Engineer: An exposed leucine sits on a helix of our target, a bacterial resolvase/invertase-type recombinase catalytic domain-containing protein. Facing it is an 88-residue minibinder.

Target: MKGQNIGYIRVSTVEQKPDRQLDGISLDKVFIDKVSGKDTNRPELSSMMQFVREGDTIFVHSLDRLARNLDDLRQIVQKLTSQKIRIQFVKES

Starting binder: SIEDEIKRLIDEIYEYYKKGEDKKAKEALKKLIKVGSYNLDLLAEAYEELLGKAETKIDFSMLELIALVFVKSAGDDRLLEMFRKYMQ

A model of the two together, with the target as the first chain:
């Protein structure tokens, strides 16, 4: 079964020009979190984690856009380990 | 050599993490993803050597993280298989 291409984007709400992090990638669905000040809530990341299925690929611009620190990254990848879900770090690959 | 660079980057990840320098540890991981993704055989060799030298709980937790990252980003489970076998 062919998986979907899922985009995750995190941007600052104070940017005057939105970042085009995943331009040029054909995505089936995009989840966007807008961060304001020190608010660390990421409801769209949580929604994406519930949405993705085996065979899906998550596209994110860089590790910095997905995870705030290594402990956060570990929790994210551990949640996905039981499923054949890929993460493409566009800038790092 | 590329294998030496990979070993140095892995060392940097857990050494900076131990020091609480998360930004530097994260930058080292980003570099490792770039270099390792194009050099998976050398990555596996470097990883196996450093796994054999690991001593602390933090060393092992960061090596596990690295293994998980490459399963997800490269579809290569060799590191995770090595890690799990070693920890048995």

Analyst: That leucine is the target's L70. Every structure and binding outcome here is an in silico prediction from a modelled interface, not a measurement. Each step is compared with the template, the best design so far.

Engineer: Binder E27, on helix 2, lies near the like charge of target D64. What does E27S do?

Analyst: It underperforms badly in silico, and no reliable pose emerges. Removing a repulsion would ordinarily help, so the contacts don't explain this.

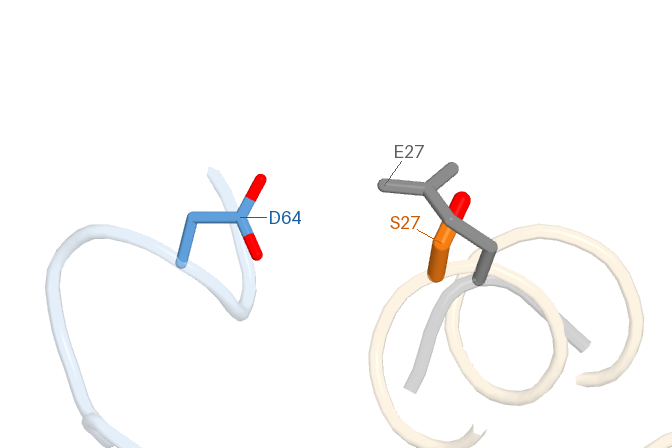
E27S laid onto the template's pose near target D64, with the old side chain gray, the new one orange and target residues blue. These views use one predicted model apiece and draw its polar contacts as dashes; the description keeps to bonds found in a majority of the models.

Engineer: And K26M? This helix 2 lysine touches target L63 and L70, forms a salt bridge with D64 and hydrogen-bonds to R68's backbone.

Analyst: The variant outperforms in silico and becomes the template. Methionine gives up both polar links but lies against target L63, D64, A67, N69 and L70. A flexible, uncharged chain probably suits this leucine-flanked patch better.

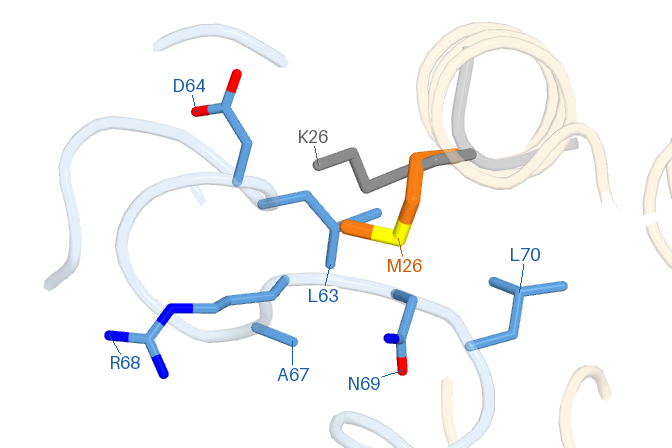
K26M with target L63, D64, A67, R68, N69 and L70.

Engineer: On helix 1, Y17 rests on target L70 and D71, hydrogen-bonding to the latter. How does Y17L fare?

Analyst: In silico, it underperforms by a wide margin. Leucine keeps only the L70 contact. The lost bond need not be the cause, as a short, branched chain may simply fit poorly here.

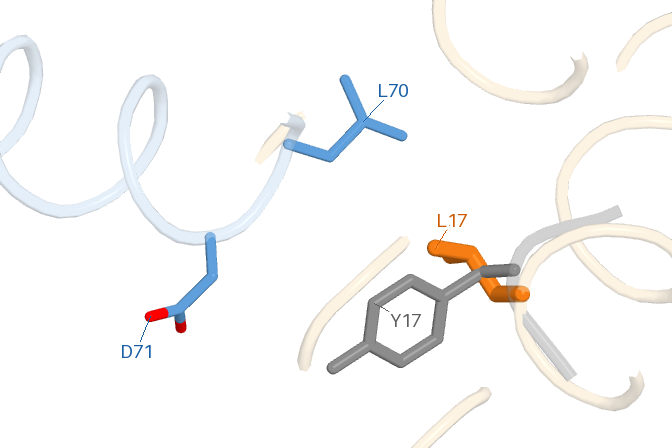
Y17L beside target L70 and D71.

Engineer: K30 on helix 2 meets target L63, D64 and E92, with a salt bridge to D64. What about K30V?

Analyst: That replacement underperforms in silico. Valine still reaches L63 and E92 but loses D64, which suggests the charge pairing is useful.

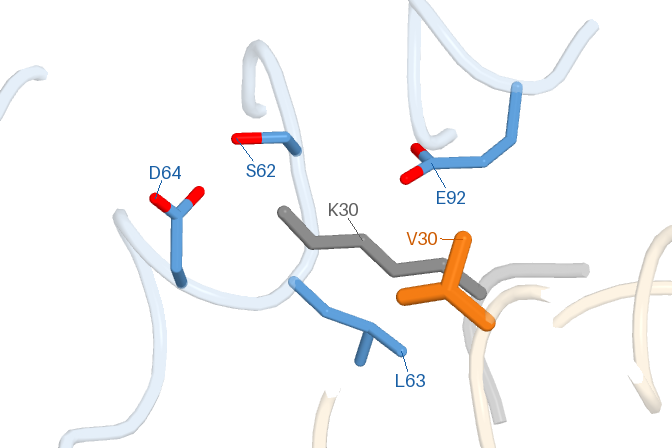
K30V with target S62, L63, D64 and E92.

Engineer: D22N changes a helix 2 residue that leans on the target's loop at N69. Its effect?

Analyst: It draws level in silico, so the template keeps D22. Asparagine makes the same contact, which apparently needs no charge.

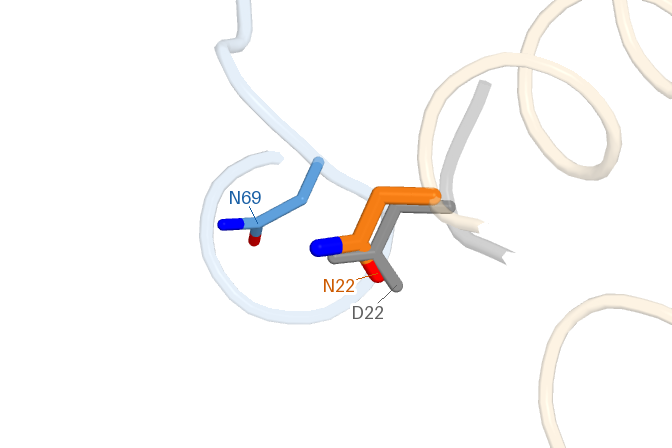
D22N next to target N69.

Engineer: I33, also on helix 2, sits against target F89. What follows from I33N?

Analyst: The design underperforms in silico. Asparagine only grazes target L63, F89 and E92, and a polar amide is probably a poor partner for that aromatic ring.

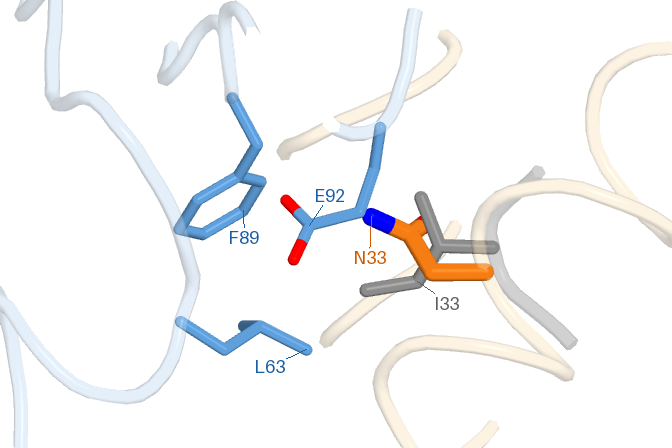
I33N facing target L63, F89 and E92.

Engineer: L29 on that helix contacts target L63 and L70. And L29Y?

Analyst: Predicted binding is about the same, and L29 stays. Tyrosine holds both contacts and adds target L73, so there seems to be room for a ring but little reward.

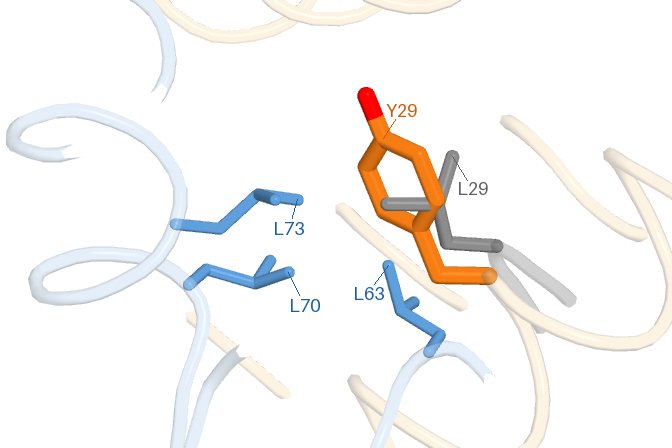
L29Y among target L63, L70 and L73.

Engineer: What of I2A, on helix 1, where isoleucine has no lasting contact with the target?

Analyst: It ties in silico and is not kept. Alanine doesn't engage the target either, which likely explains the tie.

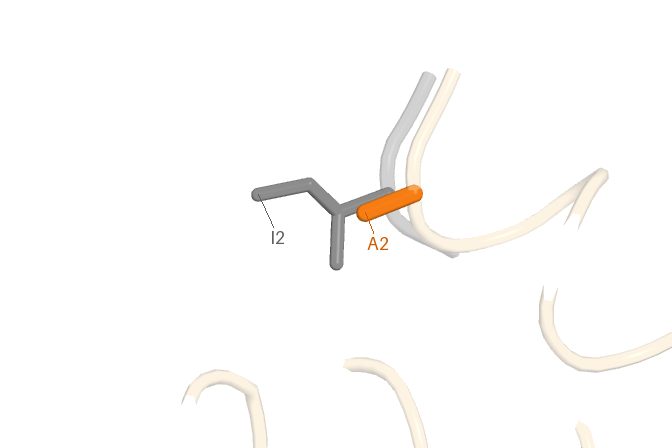
I2A, with no target residue close enough to draw.

Engineer: L65 on helix 4 nestles against target L70, L73 and R74. How does L65A do?

Analyst: It heavily underperforms in silico. Alanine retains only R74, probably leaving the target's leucines poorly covered.

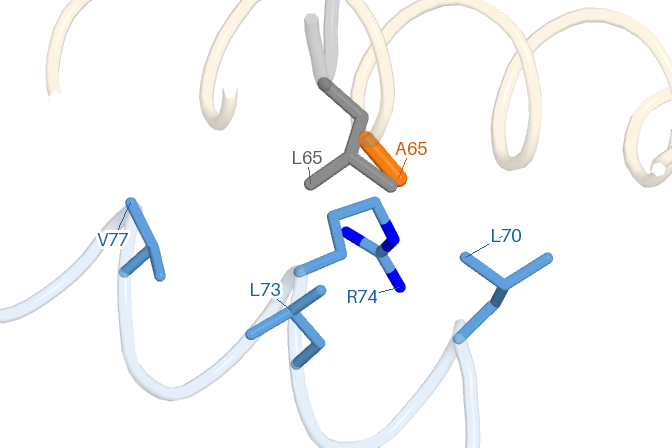
L65A opposite target L70, L73, R74 and V77.

Engineer: K23D reverses a charge on helix 2, at a residue without a stable target contact. What happens?

Analyst: Little changes in silico, so K23 remains. Aspartate also finds no partner, suggesting that charge here matters little to the interface.

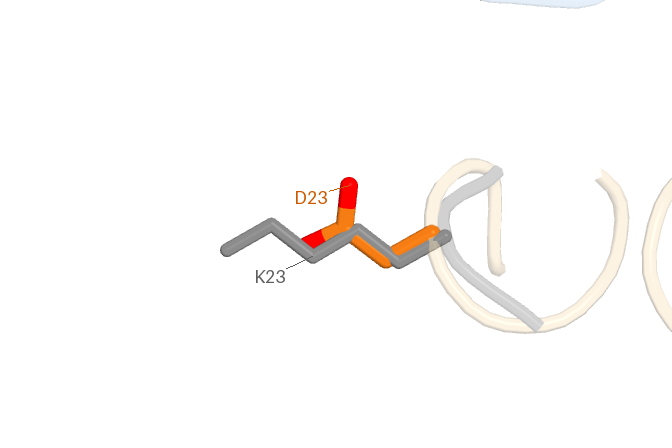
K23D, with no target residue within drawing range.

Engineer: A25 on helix 2 touches target L70. What does A25Y give?

Analyst: A design that underperforms severely in silico. It has no dependable pose, so I can only infer that the ring is too large for the space beside L70.

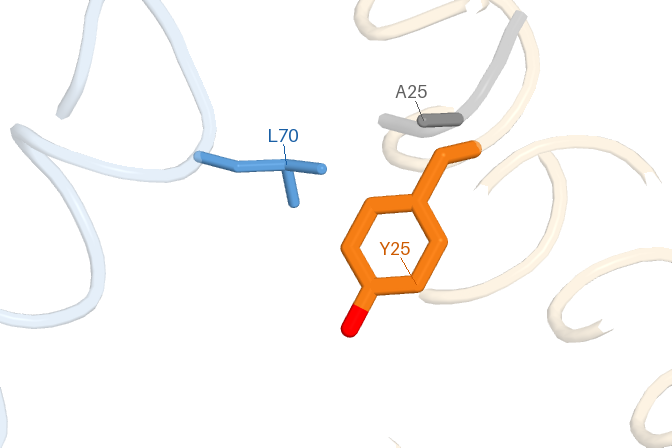
A25Y near target L70.

Engineer: Back to binder L65 and its contacts with target L70, L73 and R74. What about L65H?

Analyst: Histidine underperforms greatly in silico, with no trustworthy placement of the binder. Taken with alanine, this suggests the position needs both bulk and nonpolar character.

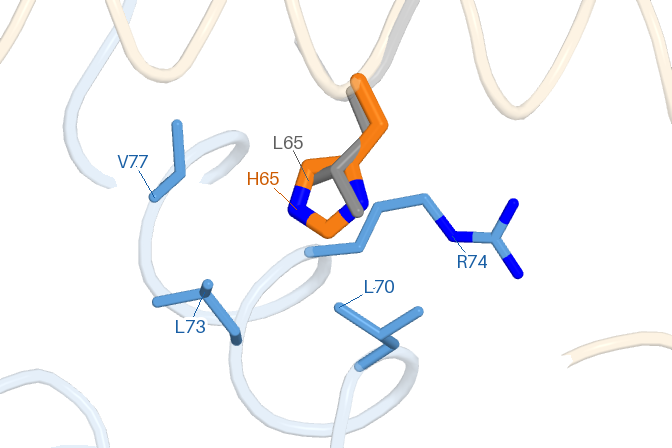
L65H with target L70, L73, R74 and V77.

Engineer: And Y17M, replacing the tyrosine that covers target L70 and bonds to D71?

Analyst: It matches the template in silico, and Y17 stays. Methionine touches only L70, just as leucine does, so the D71 bond looks dispensable. Reach or flexibility may be what separates the two replacements.

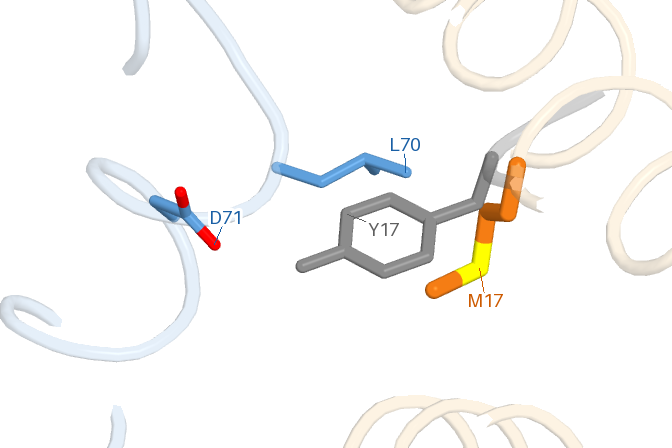
Y17M beside target L70 and D71.

Engineer: M62 on helix 4 just brushes target L70 and R74. How does M62D compare?

Analyst: It underperforms sharply in silico and yields no convincing pose. Such light contacts don't account for that, though a carboxylate may be costly near L70 or may disturb the binder's own packing.

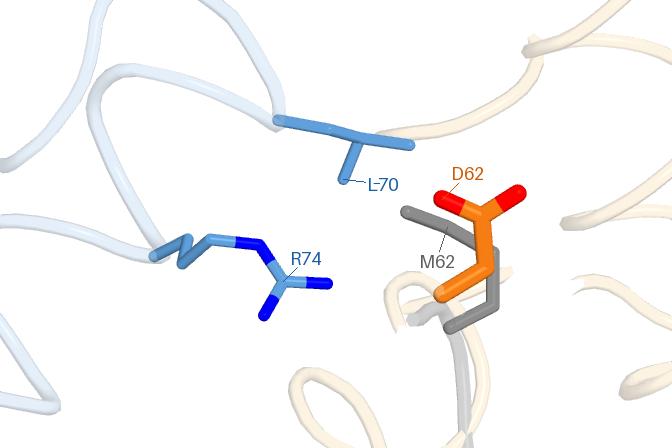
M62D near target L70 and R74.

Engineer: Y38 on helix 2 just brushes target S93. How does Y38R compare?

Analyst: This step outperforms in silico, and R38 joins M26 in the template. Arginine has no persistent target contact, so the reason is unclear. Elsewhere, binder I33 gains target E92, and binder K72 trades a bond to target S82's backbone for one to L80's.

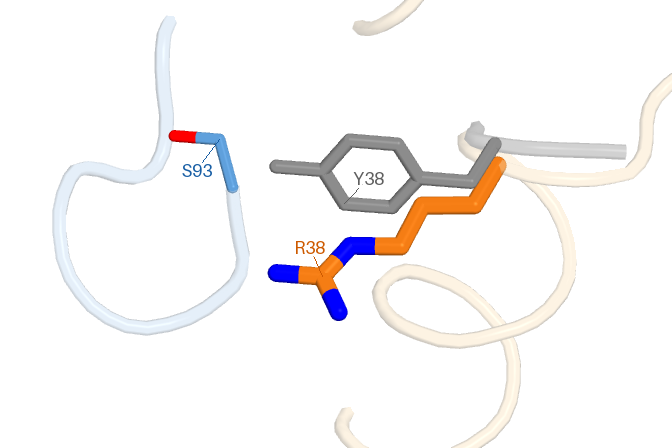
Y38R near target S93.

Engineer: S73 on helix 4 lies against target F89. What comes of S73W?

Analyst: In silico, it underperforms by a long way. Tryptophan reaches target L63, F89 and E92, but binder I33 loses L63 and F89. The large ring probably displaces a neighbour that already fills this space.

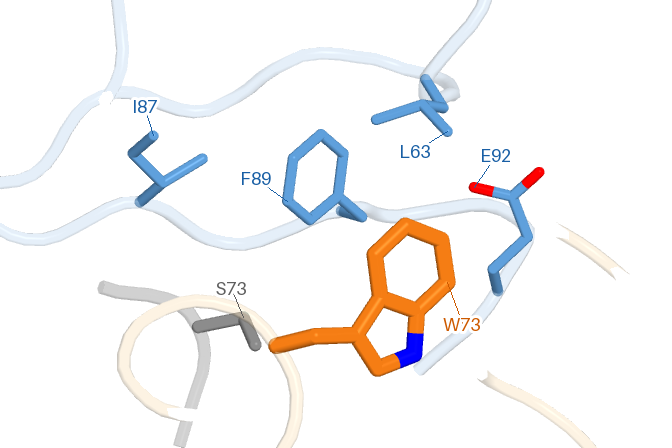
S73W with target L63, I87, F89 and E92.

Engineer: K72 on helix 4 touches target L80 and I87, hydrogen-bonds to the backbones of L80 and I85, and pairs backbone to backbone with I87. And K72V?

Analyst: Valine outperforms in silico and enters the template. It contacts target V77, L80, T81 and I87, keeps the I87 backbone pairing, and bonds through its own backbone to target R86, as binder S73 now does too. A compact nonpolar group likely fits this largely hydrophobic hollow between helix and strand better than lysine.

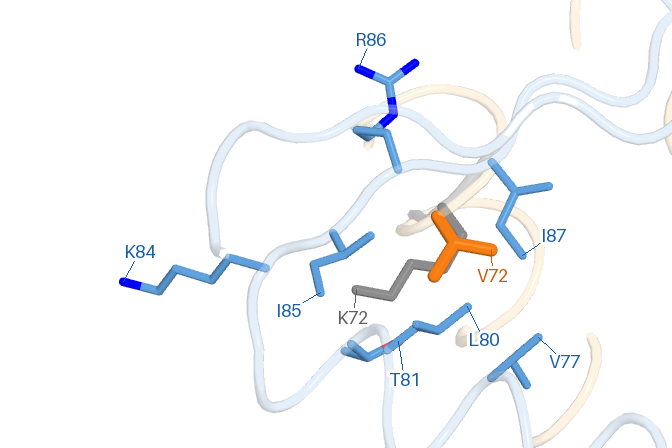
K72V among target V77, L80, T81, R86 and I87.

Engineer: I13 on helix 1 skims target L70. What does I13V do?

Analyst: It comes out even in silico and is not adopted. Valine skims L70 too, so the missing carbon seems to matter little.

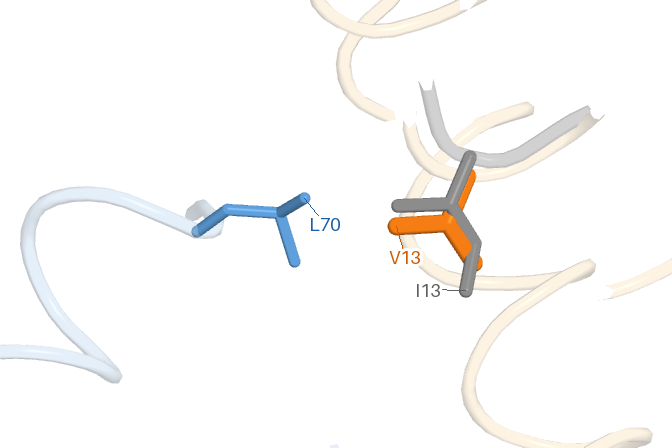
I13V near target L70.

Engineer: Which design ranks highest overall?

Analyst: The one carrying K26M, Y38R and K72V, which far outperforms the start in silico and has a confidently predicted interface.

Its sequence: SIEDEIKRLIDEIYEYYKKGEDKKAMEALKKLIKVGSRNLDLLAEAYEELLGKAETKIDFSMLELIALVFVVSAGDDRLLEMFRKYMQ

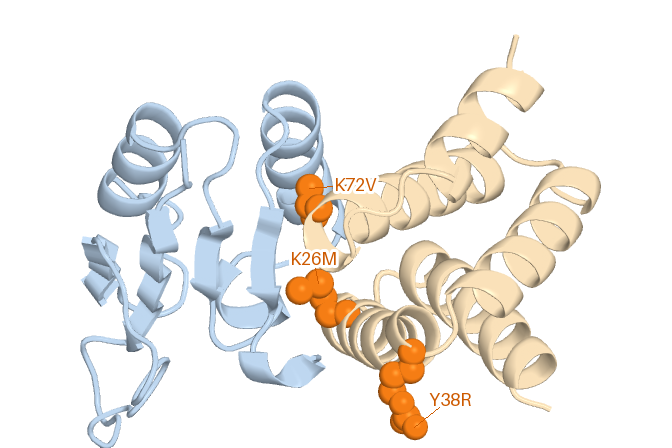
The final complex, with the target pale blue, the binder pale orange and side chains that differ from the start as orange spheres.

Engineer: So what does this target want from a binder?

Analyst: The predictions favor well-fitted nonpolar cover for its hydrophobic surface. Around target L63, L70 and L73, that means binder methionine at 26, leucine at 65, and tyrosine or methionine at 17, while 29 accepts leucine or tyrosine. Binder I33 suits target F89, and V72 suits the hollow by target V77 and I87, alongside backbone hydrogen bonds to the strand.

Among charged residues, they favor binder K30 paired with target D64, and arginine at 38 for reasons the contacts leave open. The final model also pairs binder E64 with target R74, though no step tests that.

On the binder, they disfavor large rings at 25 and 73, a small or polar residue at 65, asparagine at 33, leucine at 17, aspartate at 62 and serine at 27.